# Recognition of a SnoaL-like Domain by a Small Strand-and-Helix Binder

The target is a SnoaL-like domain-containing protein from Bacteroidota. The binder is a 64-residue minibinder. The structures and the effects described here are all computed by a structure prediction model, and no experiment has confirmed them.

Target sequence: MKIFKKSLAFAFLLMLTTLVSTAQDVTLEFQNATTALEVVQKYTKALQAGDVATMNAQLAPDAMIYGLGGGMDSLTVAQHKEYFTSSTTNYKHSISQELYLPVKVTNNWNEGEWVLSWGTNTLTNKATGKTIVVPFHTAGRVVNGKIAYLRYWYDMLNILEAQGFTITPPTN

Starting binder sequence: MKREYKKGKKKLEIYIFPIDENDALVYFRLTTSKGEERSMLFPADGFDDLEFVLESLKLFFEYI

Here is the predicted structure of the unmutated complex.
Amino acid sequence: MKIFKKSLAFAFLLMLTTLVSTAQDVTLEFQNATTALEVVQKYTKALQAGDVATMNAQLAPDAMIYGLGGGMDSLTVAQHKEYFTSSTTNYKHSISQELYLPVKVTNNWNEGEWVLSWGTNTLTNKATGKTIVVPFHTAGRVVNGKIAYLRYWYDMLNILEAQGFTITPPTN
Amino acid sequence: MKREYKKGKKKLEIYIFPIDENDALVYFRLTTSKGEERSMLFPADGFDDLEFVLESLKLFFEYI
């Protein structure tokens, strides 16, 4: 099977050339842009309504959700339901300053149709009335009208300062 | 490590603080053309995660 080994080596070389090229080809106008946007907006609106069933309905059955526990900590769809059932039971979520950007990415390990989102989540503790303002960013890959991969980044600074830490951002 | 982007009144500053060989804390401060400020401090796990979030911040800057 010497031909198979040559083909595998050629495929590795092609992968290396794409890795060396870190440029992401980003297209903002693509056929599924509106549908992808609607899925992610519905997910975010459902969070604000405390409607976890509708949030989960926007996820593909085998979706993975990253970053709610920080970094690349991951949840399955079932764990995402448990997480947000607890979260929406204990907190009111109010999202402002929303920006959504549907993008199509090619020629990169991040290939796919994505919706990038940014916003500010003001969480109100239902028991105490205390609020925490949490800026956030998400990247959701949409496949066949469902979120197949969802990565959360959220601001640690306001959370830590609400716990009594003093944190000084860099000046230069 | 710092990256800075300016266009008119808008400004994006990104600070990258390595934690170990693969992971970093990222802090950004964005000033929009209307003078609105947004900032976040968050972790990025691994080179691919860091690269992705840095590109998404650049797109954010371009289109906000």
């Amino acid at each position: 099977m010497k031909i198979f080994k040559k083909s595998l080596a050629f495929a590795f070389l092609l992968m290396l050339t794409t890795l060396v090229s870190t440029a992401q080809d980003v297209t903002l106008e693509f056929q599924n842009a509106t549908t992808a946007l609607e899925v992610v907006q519905k997910y975010t609106k459902a969070l604000q309504a405390g409607d976890v069933a509708t949030m989960n309905a926007q996820l593909a059955p085998d979706a993975m959700i990253y970053g709610l526990g920080g970094g690349m900590d991951s949840l399955t769809v079932a764990q995402h339901k448990e997480y947000f059932t607890s979260s929406t039971t204990n907190y009111k979520h109010s999202i402002s300053q929303e920006l959504y950007l549907p993008v199509k990415v090619t020629n990169n390990w991040n290939e796919g149709e994505w919706v990038l989102s940014w916003g500010t989540n003001t969480l109100t503790n239902k028991a105490t009335g205390k609020t925490i303002v949490v800026p956030f960013h998400t990247a959701g890959r949409v496949v066949n009208g469902k979120i197949a991969y969802l990565r959360y980044w959220y601001d640690m600074l306001n959370i830590l300062e609400a716990q009594g830490f003093t944190i000084t951002p860099p000046t230069n | 490590m710092k990256r800075e982007y300016k266009k008119g009144k808008k400004k994006l500053e990104i600070y990258i603080f390595p934690i170990d060989e693969n992971d970093a804390l990222v802090y950004f401060r964005l000033t929009t053309s209307k003078g609105e400020e947004r900032s976040m401090l968050f972790p990025a796990d691994g080179f691919d995660d860091l690269e992705f979030v840095l590109e998404s911040l650049k797109l954010f800057f371009e289109y906000i």

The starting binder is modelled as four strands and one long helix. Its Tyr15, Phe17 and Tyr27 lie near the target's tail, around Pro169 and Pro170. The fourth strand carries Met40, which nestles among target residues Pro135, Phe136, His137, Trp153, Tyr154 and Asp155, and Leu41, which bonds to the target through its backbone. On the helix, binder Asp49 forms a salt bridge with target Arg151. Further along, Phe52, Leu59, Phe60 and Tyr63 meet a largely hydrophobic surface that includes target Leu99, Trp114, Leu116 and Trp118. This is the first working design.

## Trial 1: R38V + A44M + Y63K

Binder Arg38 hydrogen-bonds to the backbone of target Gln97, and Ala44 only grazes target Arg151. Tyr63, near the end of the helix, rests against target Leu28 and Leu101. With R38V + A44M + Y63K, the predicted affinity of the binder for the target falls sharply, and the working design stands. The variant is not placed with confidence, so its new contacts cannot be read. Lysine's charge probably suits the two leucines poorly, but the trial does not separate the three mutations.

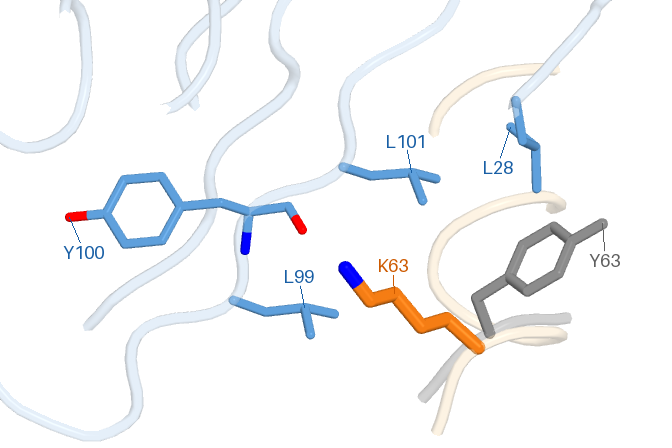
Close-up of Y63K laid onto the earlier pose, with the old side chain gray, the new one orange and target residues Leu28, Leu99, Tyr100 and Leu101 blue. In every panel, a dashed line is a polar contact in that particular model; the text follows the consensus of the predictions, so the two can differ.

## Trial 2: F42I + D49E + F60L

Binder Phe42 lies against target Trp153. Asp49 touches target Met72 and pairs with Arg151, while Phe60 covers target Leu99 and Trp118. The binder bearing F42I + D49E + F60L is predicted to underperform the working design, which is retained. The pose shifts. Ile42 and Leu60 keep their predecessors' contacts, and Glu49 keeps the salt bridge and reaches Trp153, but Tyr15 and Tyr27 lose their contacts with the target's tail prolines. One likely factor is the loss of two aromatic rings beside tryptophans.

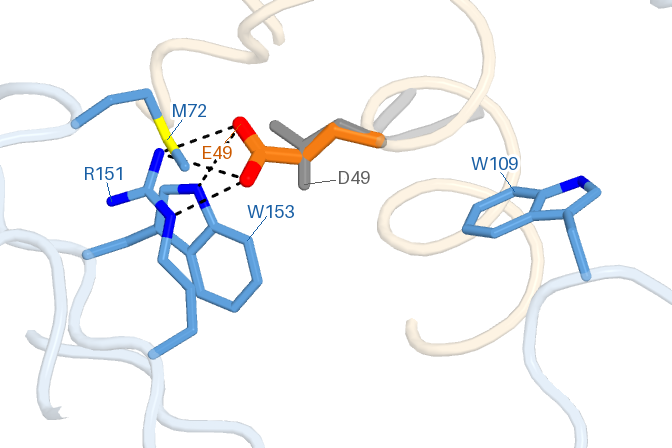
Close-up of D49E, the old binder laid onto the new pose, with target residues Met72, Trp109, Arg151 and Trp153.

## Trial 3: Y15H + E55K + F60I

Binder Tyr15 touches target Pro170, and Glu55 on the helix has no steady partner. Phe60 again sits over target Leu99 and Trp118. Introduced into the working design, Y15H + E55K + F60I produces a large predicted loss in binding to the target, and none of it is carried forward. No reliable placement emerges for the new side chains. Isoleucine, like the leucine of trial 2, lacks an aromatic ring to set beside Trp118, which may contribute.

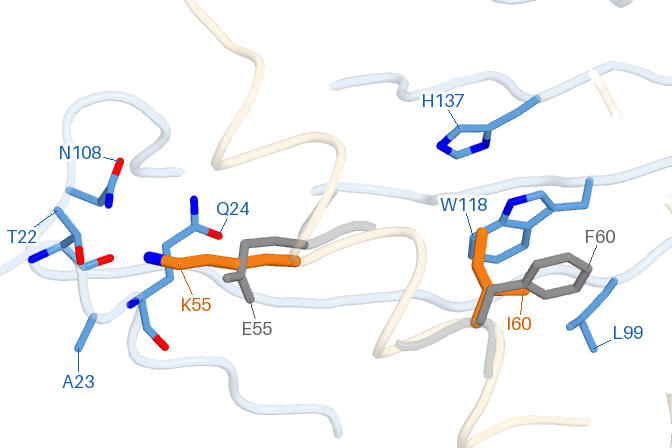
Close-up of F60I and E55K laid onto the earlier pose, with target residues Thr22, Ala23, Gln24, Leu99, Asn108, Trp118 and His137.

## Trial 4: R29H + P43N + D45E

Binder Arg29 skims target Pro169 and Pro170, and Pro43 rests on target Met156. Asp45 lies against target Gly71 and Met72 and hydrogen-bonds to the backbone of Met72. The predicted outcome of R29H + P43N + D45E is no real change in binding to the target, so the working design stays as it was. Glu45 reproduces all of Asp45's contacts, and Asn43 exchanges Met156 for a hydrogen bond to the backbone of Gly71. Tyr27 loses its contacts with both prolines. The like-for-like acid at position 45 probably helps to keep the balance.

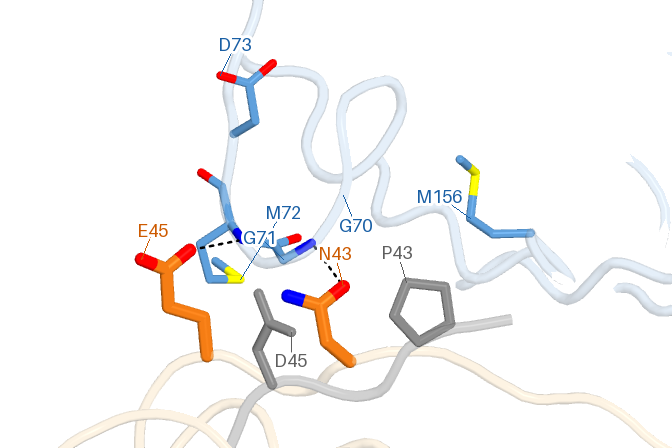
Close-up of D45E and P43N, with target residues Gly70, Gly71, Met72, Asp73 and Met156.

## Trial 5: F17Y + R29E + L59A

Binder Phe17 touches target Pro170, Arg29 makes only slight contact with the same tail, and Leu59 fills space between target Val26 and Leu116. The F17Y + R29E + L59A variant is predicted to bind the target much less tightly than the working design, which remains in place. The model gives no dependable view of the new contacts. Alanine is too small to replace leucine's hydrophobic surface, a plausible part of the loss.

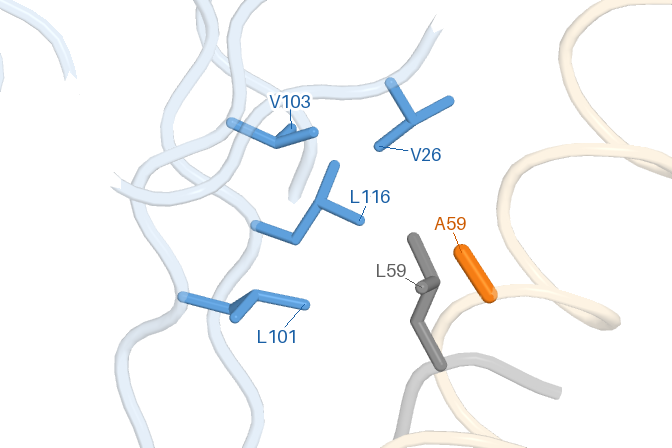
Close-up of L59A, with target residues Val26, Leu101, Val103 and Leu116.

## Trial 6: Y27W + L41F + L57I

Binder Tyr27 touches target Leu157, Pro169 and Pro170. Leu41 makes backbone hydrogen bonds to target Asp155 and Met156 and lies against Leu157, while Leu57 brushes target Trp118. Under the Y27W + L41F + L57I variant, interaction with the target is predicted to be strongly disfavoured, and the mutations are dropped. The new side chains cannot be located with confidence. All three remain hydrophobic, so a change in polarity cannot be the main explanation; crowding by the larger rings is possible but not shown.

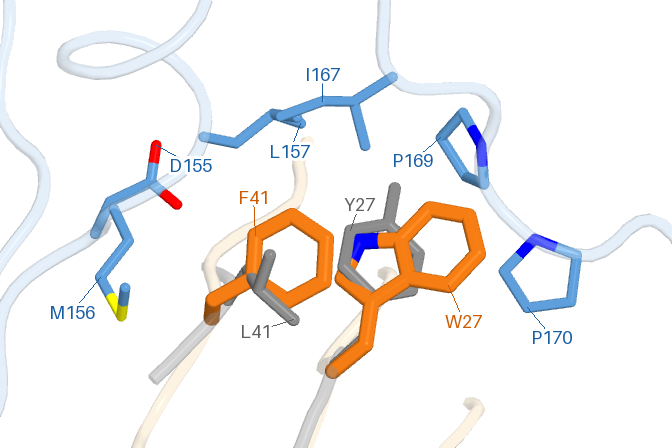
Close-up of L41F and Y27W laid onto the earlier pose, with target residues Asp155, Met156, Leu157, Ile167, Pro169 and Pro170.

## Trial 7: D45Y + F52D + F60Y

Binder Asp45 holds target Gly71 and Met72, and Phe60 covers Leu99 and Trp118. Phe52 sits among target Asn110, Trp114, Ala139 and Trp153. With D45Y + F52D + F60Y, the modelled affinity of the binder for the target falls steeply, and the working design is kept. The prediction is too uncertain to show replacement contacts. F52D puts a negative charge where an aromatic ring met two tryptophans, a probable source of trouble, though the other two mutations came with it.

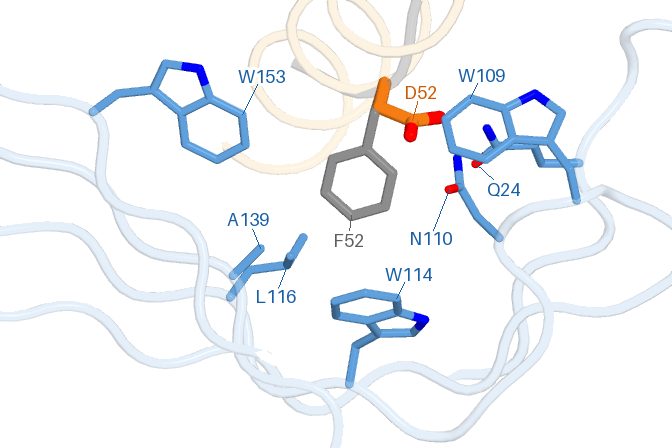
Close-up of F52D laid onto the earlier pose, with target residues Gln24, Trp109, Asn110, Trp114, Leu116, Ala139 and Trp153.

## Trial 8: K2Q + Y27T + E36N

Binder Lys2 grazes target Asn172, Glu36 has no steady contact, and Tyr27 lies against target Leu157, Pro169 and Pro170. The binder bearing K2Q + Y27T + E36N is predicted to underperform the working design by a wide margin, and the earlier sequence is retained. No trustworthy new contacts are available. Threonine lacks tyrosine's ring, yet trial 4 gave up both proline contacts at no predicted cost, so the contacts leave the size of this loss unexplained.

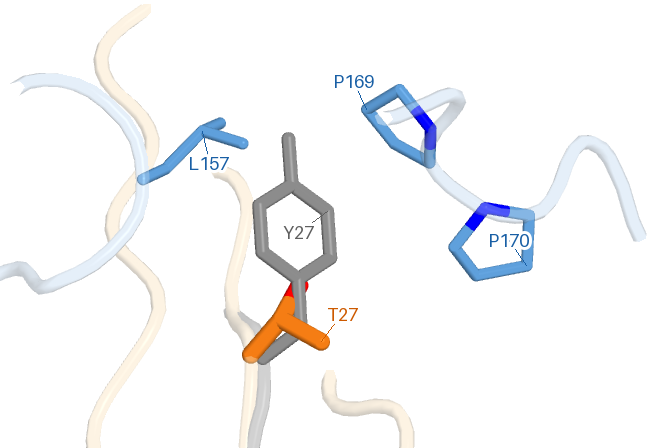
Close-up of Y27T laid onto the earlier pose, with target residues Leu157, Pro169 and Pro170.

## Trial 9: R29Q + D48P + V53F

Binder Arg29 skims the target's tail prolines. Asp48, early in the helix, rests on target Trp109, and Val53 touches target Trp153. Introduced into the working design, R29Q + D48P + V53F produces a predicted loss in binding to the target, and the design does not change. The pose shifts. Phe53 gains target Trp118 and His137 while keeping Trp153, but Pro48 scarcely meets Trp109, and the contacts of Tyr15 and Tyr27 with the tail prolines disappear. The weakened contact at Trp109 may offset what the larger ring adds.

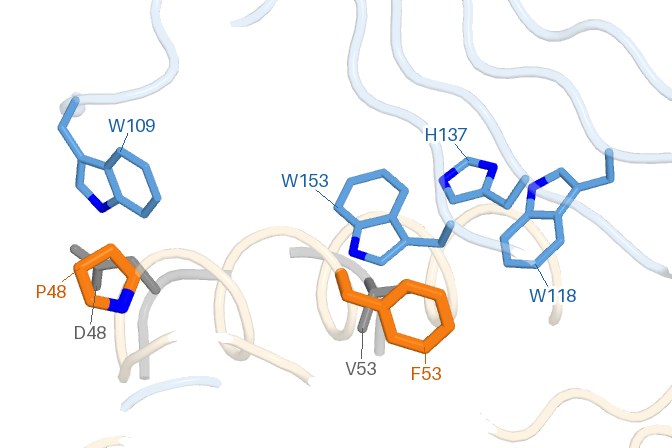
Close-up of V53F and D48P, with target residues Trp109, Trp118, His137 and Trp153.

## Trial 10: S39K + M40R + E55I

Binder Ser39 only brushes target Pro135 and Asp155, and Glu55 has no lasting contact. Met40 is surrounded by target Pro135, Phe136, His137, Trp153, Tyr154 and Asp155. The predicted outcome of S39K + M40R + E55I is a large loss of binding to the target, so Met40 and its neighbours stay. The new arrangement is not resolved with confidence. Arginine's charge is probably a poor match for a site lined mainly by nonpolar and aromatic side chains.

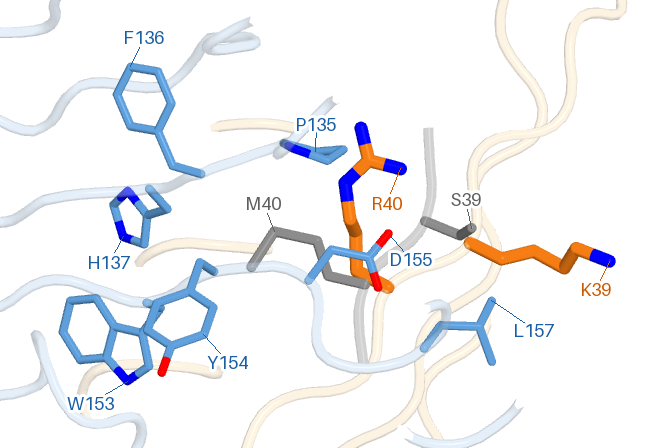
Close-up of M40R and S39K, with target residues Pro135, Phe136, His137, Trp153, Tyr154, Asp155 and Leu157.

## Trial 11: F17M + R29M + F52Y

Binder Phe17 touches target Pro170, and Arg29 passes close to Pro169 and Pro170. Phe52 occupies its site among target Asn110, Trp114, Ala139 and Trp153. The F17M + R29M + F52Y variant is predicted to bind the target far less tightly than the working design, which continues unchanged. Its contacts cannot be read reliably. Tyrosine keeps the ring but adds a polar hydroxyl to a mostly hydrophobic site, which could contribute.

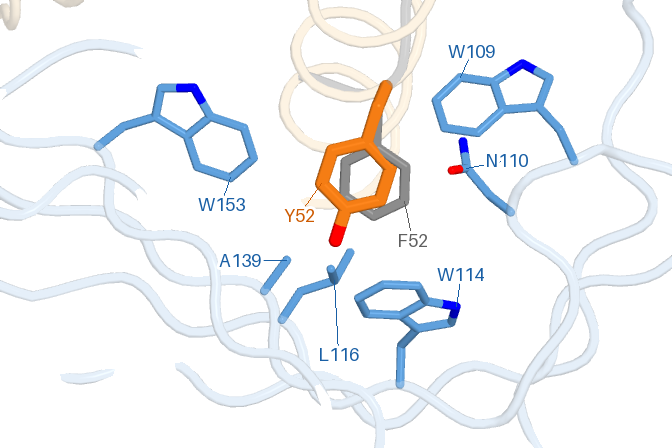
Close-up of F52Y laid onto the earlier pose, with target residues Trp109, Asn110, Trp114, Leu116, Ala139 and Trp153.

## Trial 12: F17A + D49L + L57V

Binder Phe17 meets target Pro170, and Leu57 lightly touches Trp118. Asp49 lies against target Met72 and forms the salt bridge with Arg151. Under the F17A + D49L + L57V variant, interaction with the target is predicted to be heavily disfavoured, and Asp49 remains. The model offers no firm replacement contacts. Leucine cannot pair with the positive charge of Arg151, a likely contributor.

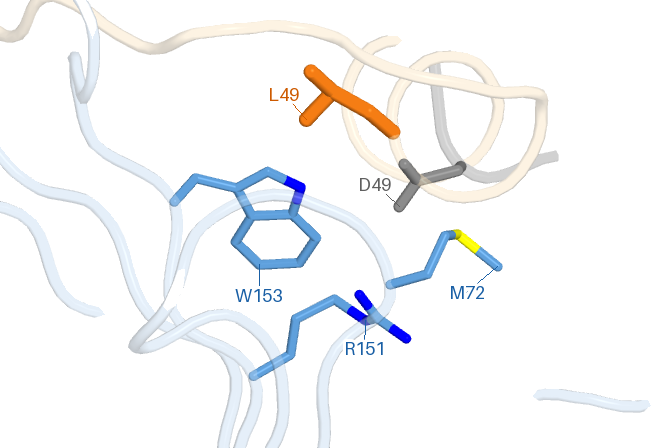
Close-up of D49L, with target residues Met72, Arg151 and Trp153.

## Trial 13: Y27L + L41I + L59M

Binder Tyr27 touches target Leu157 and the tail prolines, Leu41 contributes its backbone hydrogen bonds to Asp155 and Met156, and Leu59 sits against target Val26 and Leu116. With Y27L + L41I + L59M, the expected affinity of the binder for the target drops by a large amount, and the working design holds. The new side chains have no confident placement. All three replacements are hydrophobic, and the known contacts do not explain so large an effect.

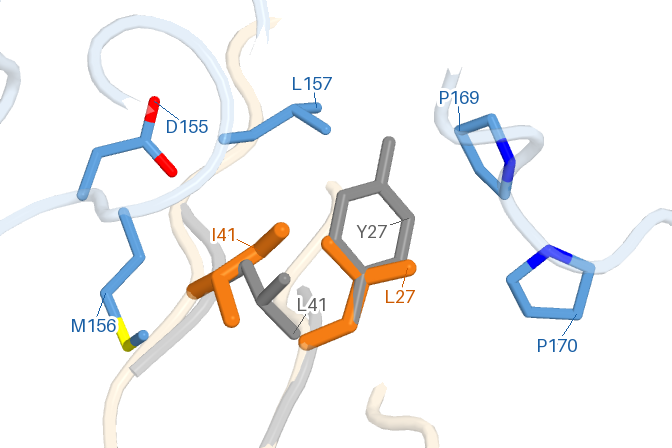
Close-up of L41I and Y27L laid onto the earlier pose, with target residues Asp155, Met156, Leu157, Pro169 and Pro170.

## Trial 14: L41N + D49E + F60L

Binder Leu41 bonds through its backbone to target Asp155 and Met156 and touches Leu157. Asp49 pairs with target Arg151, and Phe60 covers Leu99 and Trp118. The binder bearing L41N + D49E + F60L is predicted to fall far short of the working design, and all three original residues are kept. No new contacts can be assigned. As in trial 2, F60L removes an aromatic ring beside Trp118, which may matter more than D49E, since glutamate preserves the acid's charge.

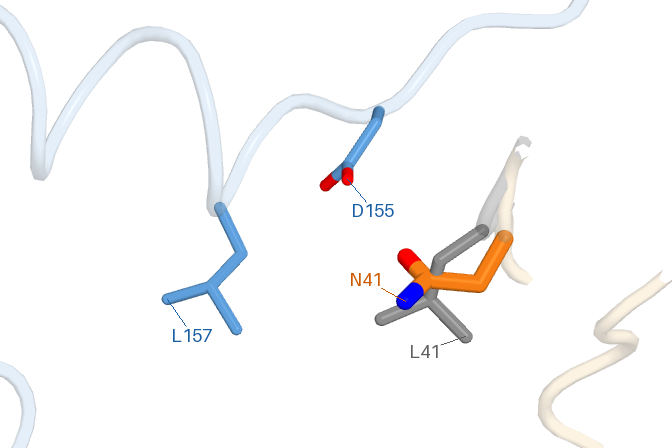
Close-up of L41N, with target residues Asp155 and Leu157.

## Trial 15: D45Y + D48Q + D49E

Binder Asp45 touches target Gly71 and Met72 and hydrogen-bonds to the backbone of Met72. Asp48 rests on target Trp109, and Asp49 contacts Met72 and pairs with Arg151. Introduced into the working design, D45Y + D48Q + D49E produces a predicted gain in binding to the target, and all three mutations are carried forward. The pose shifts. Tyr45 keeps Gly71 and Met72 without the hydrogen bond, Gln48 keeps Trp109, and Glu49 keeps the salt bridge while reaching Trp153. The backbone of Pro43 gains a hydrogen bond to Trp153, while Tyr15 and Tyr27 lose their proline contacts. Tyrosine's larger nonpolar surface against Met72 may help, though the three mutations are not separated.

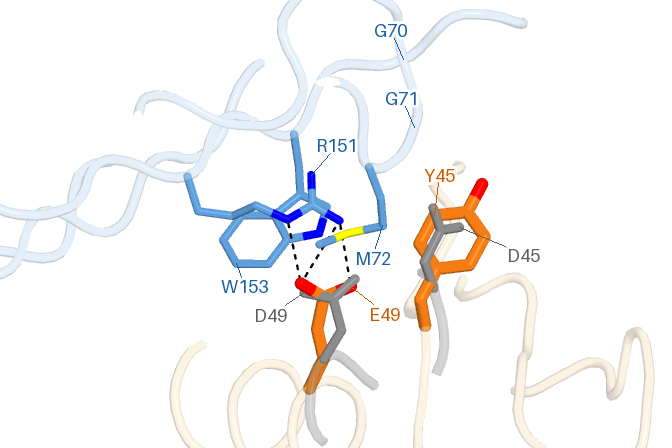
Close-up of D45Y and D49E, with target residues Gly70, Gly71, Met72, Arg151 and Trp153.

## Trial 16: E36R + F42S + S56L

In the updated working design, binder Glu36 grazes target Gln97 and Phe42 lies against Trp153. Ser56 makes only light contact with target Leu116, Trp118 and His137. The predicted outcome of E36R + F42S + S56L is a large loss of binding to the target, and the trial 15 sequence stays. The replacement contacts remain unclear. Serine is too small and polar to stand in for phenylalanine beside Trp153, a reasonable partial explanation.

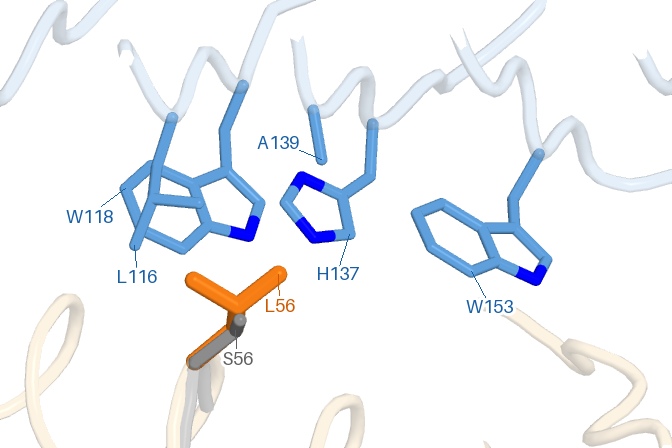
Close-up of S56L laid onto the earlier pose, with target residues Leu116, Trp118, His137, Ala139 and Trp153.

## Trial 17: E37R + L41N + S56N

Binder Glu37 has no steady contact. Leu41 now holds target Asp155 through a backbone hydrogen bond, and Ser56 only lightly touches Leu116, Trp118 and His137. The E37R + L41N + S56N variant is predicted to bind the target more tightly than the working design, and all three mutations are carried forward. Asn41 keeps the backbone bond and adds another hydrogen bond to Asp155. Asn56 lies against Leu116 and His137 and hydrogen-bonds to His137, whereas Arg37 still has no steady partner. The asparagines' polar amides probably suit Asp155 and His137, but their separate effects are unknown.

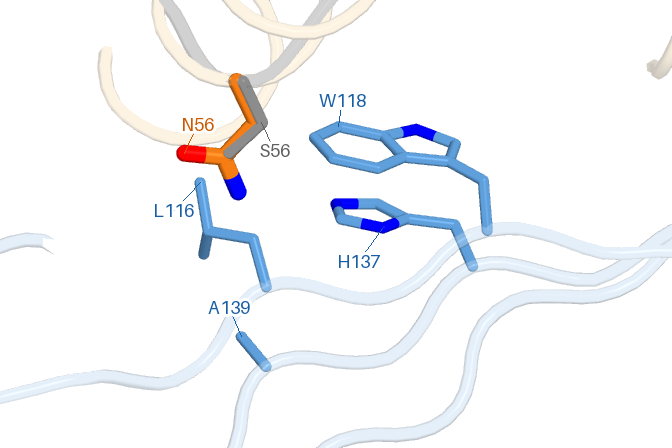
Close-up of S56N, the old binder laid onto the new pose, with target residues Leu116, Trp118, His137 and Ala139.

## Trial 18: R38G + L59F + F60M

Binder Arg38 lies along target Gln97 and hydrogen-bonds to its backbone. Leu59 touches target Val26, and Phe60 covers Leu99 and Trp118. Under the R38G + L59F + F60M variant, interaction with the target is predicted to be strongly disfavoured, so the trial 17 sequence remains. The new contacts cannot be placed with confidence. Glycine has no side chain with which to replace arginine's hold on Gln97, one probable cost among three mutations.

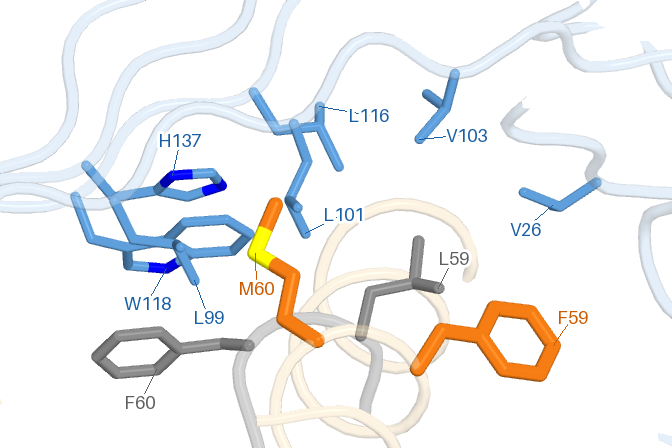
Close-up of F60M and L59F laid onto the earlier pose, with target residues Val26, Leu99, Leu101, Val103, Leu116, Trp118 and His137.

## The final design

The best design overall is the one reached in trial 17. It carries E37R, L41N, D45Y, D48Q, D49E and S56N, and its predicted binding is far better than that of the starting design.

Final binder sequence: MKREYKKGKKKLEIYIFPIDENDALVYFRLTTSKGERRSMNFPAYGFQELEFVLENLKLFFEYI

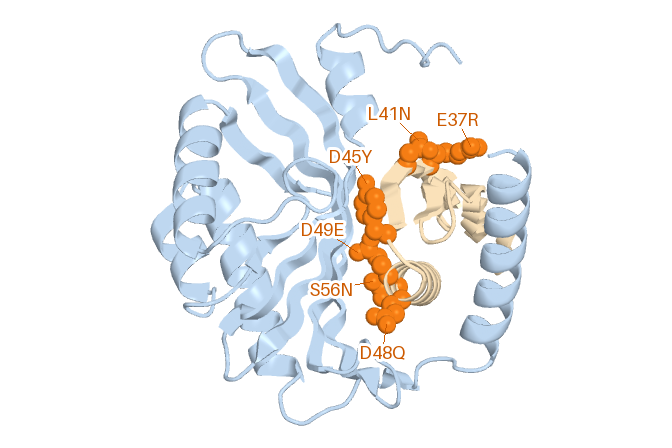
The whole final complex, with the target pale blue, the binder pale orange and the side chains that differ from the start shown as orange spheres.

## What this target wants from a binder

The predictions favor a helix with a hydrophobic face. Phe52 serves target Trp114 and Trp153, and Phe60 serves Leu99 and Trp118. Every replacement tried at either position accompanies a loss, including tyrosine, so phenylalanine is the safest choice. Leu59 belongs beside Val26; alanine, methionine and phenylalanine all appear in losing sets. Tyr63 suits Leu28 and Leu101, where lysine appears in a loss.

Around this face, the target rewards matched polarity. Position 49 needs an acid for Arg151. Glutamate appears in both gains and losses, so its company matters, whereas leucine appears only in a loss. Asparagine at position 56 can bond to His137, and asparagine at 41 can bond to Asp155, although L41N also appears in a losing set. Arg38 is worth keeping for Gln97.

On the fourth strand, Met40 and Phe42 favor hydrophobic side chains, and a charge at 40 or serine at 42 is best avoided. Position 45 accepts glutamate without a predicted penalty and tyrosine within a winning set. At 48, glutamine keeps contact with Trp109 better than proline does.

Contact with the tail prolines looks less essential, since it is lost even when predicted binding improves. Yet every change at Phe17 or Tyr27 accompanies a large loss, so those residues are best left alone. Because the mutations were tried in groups, these preferences are strongest where several different sets agree.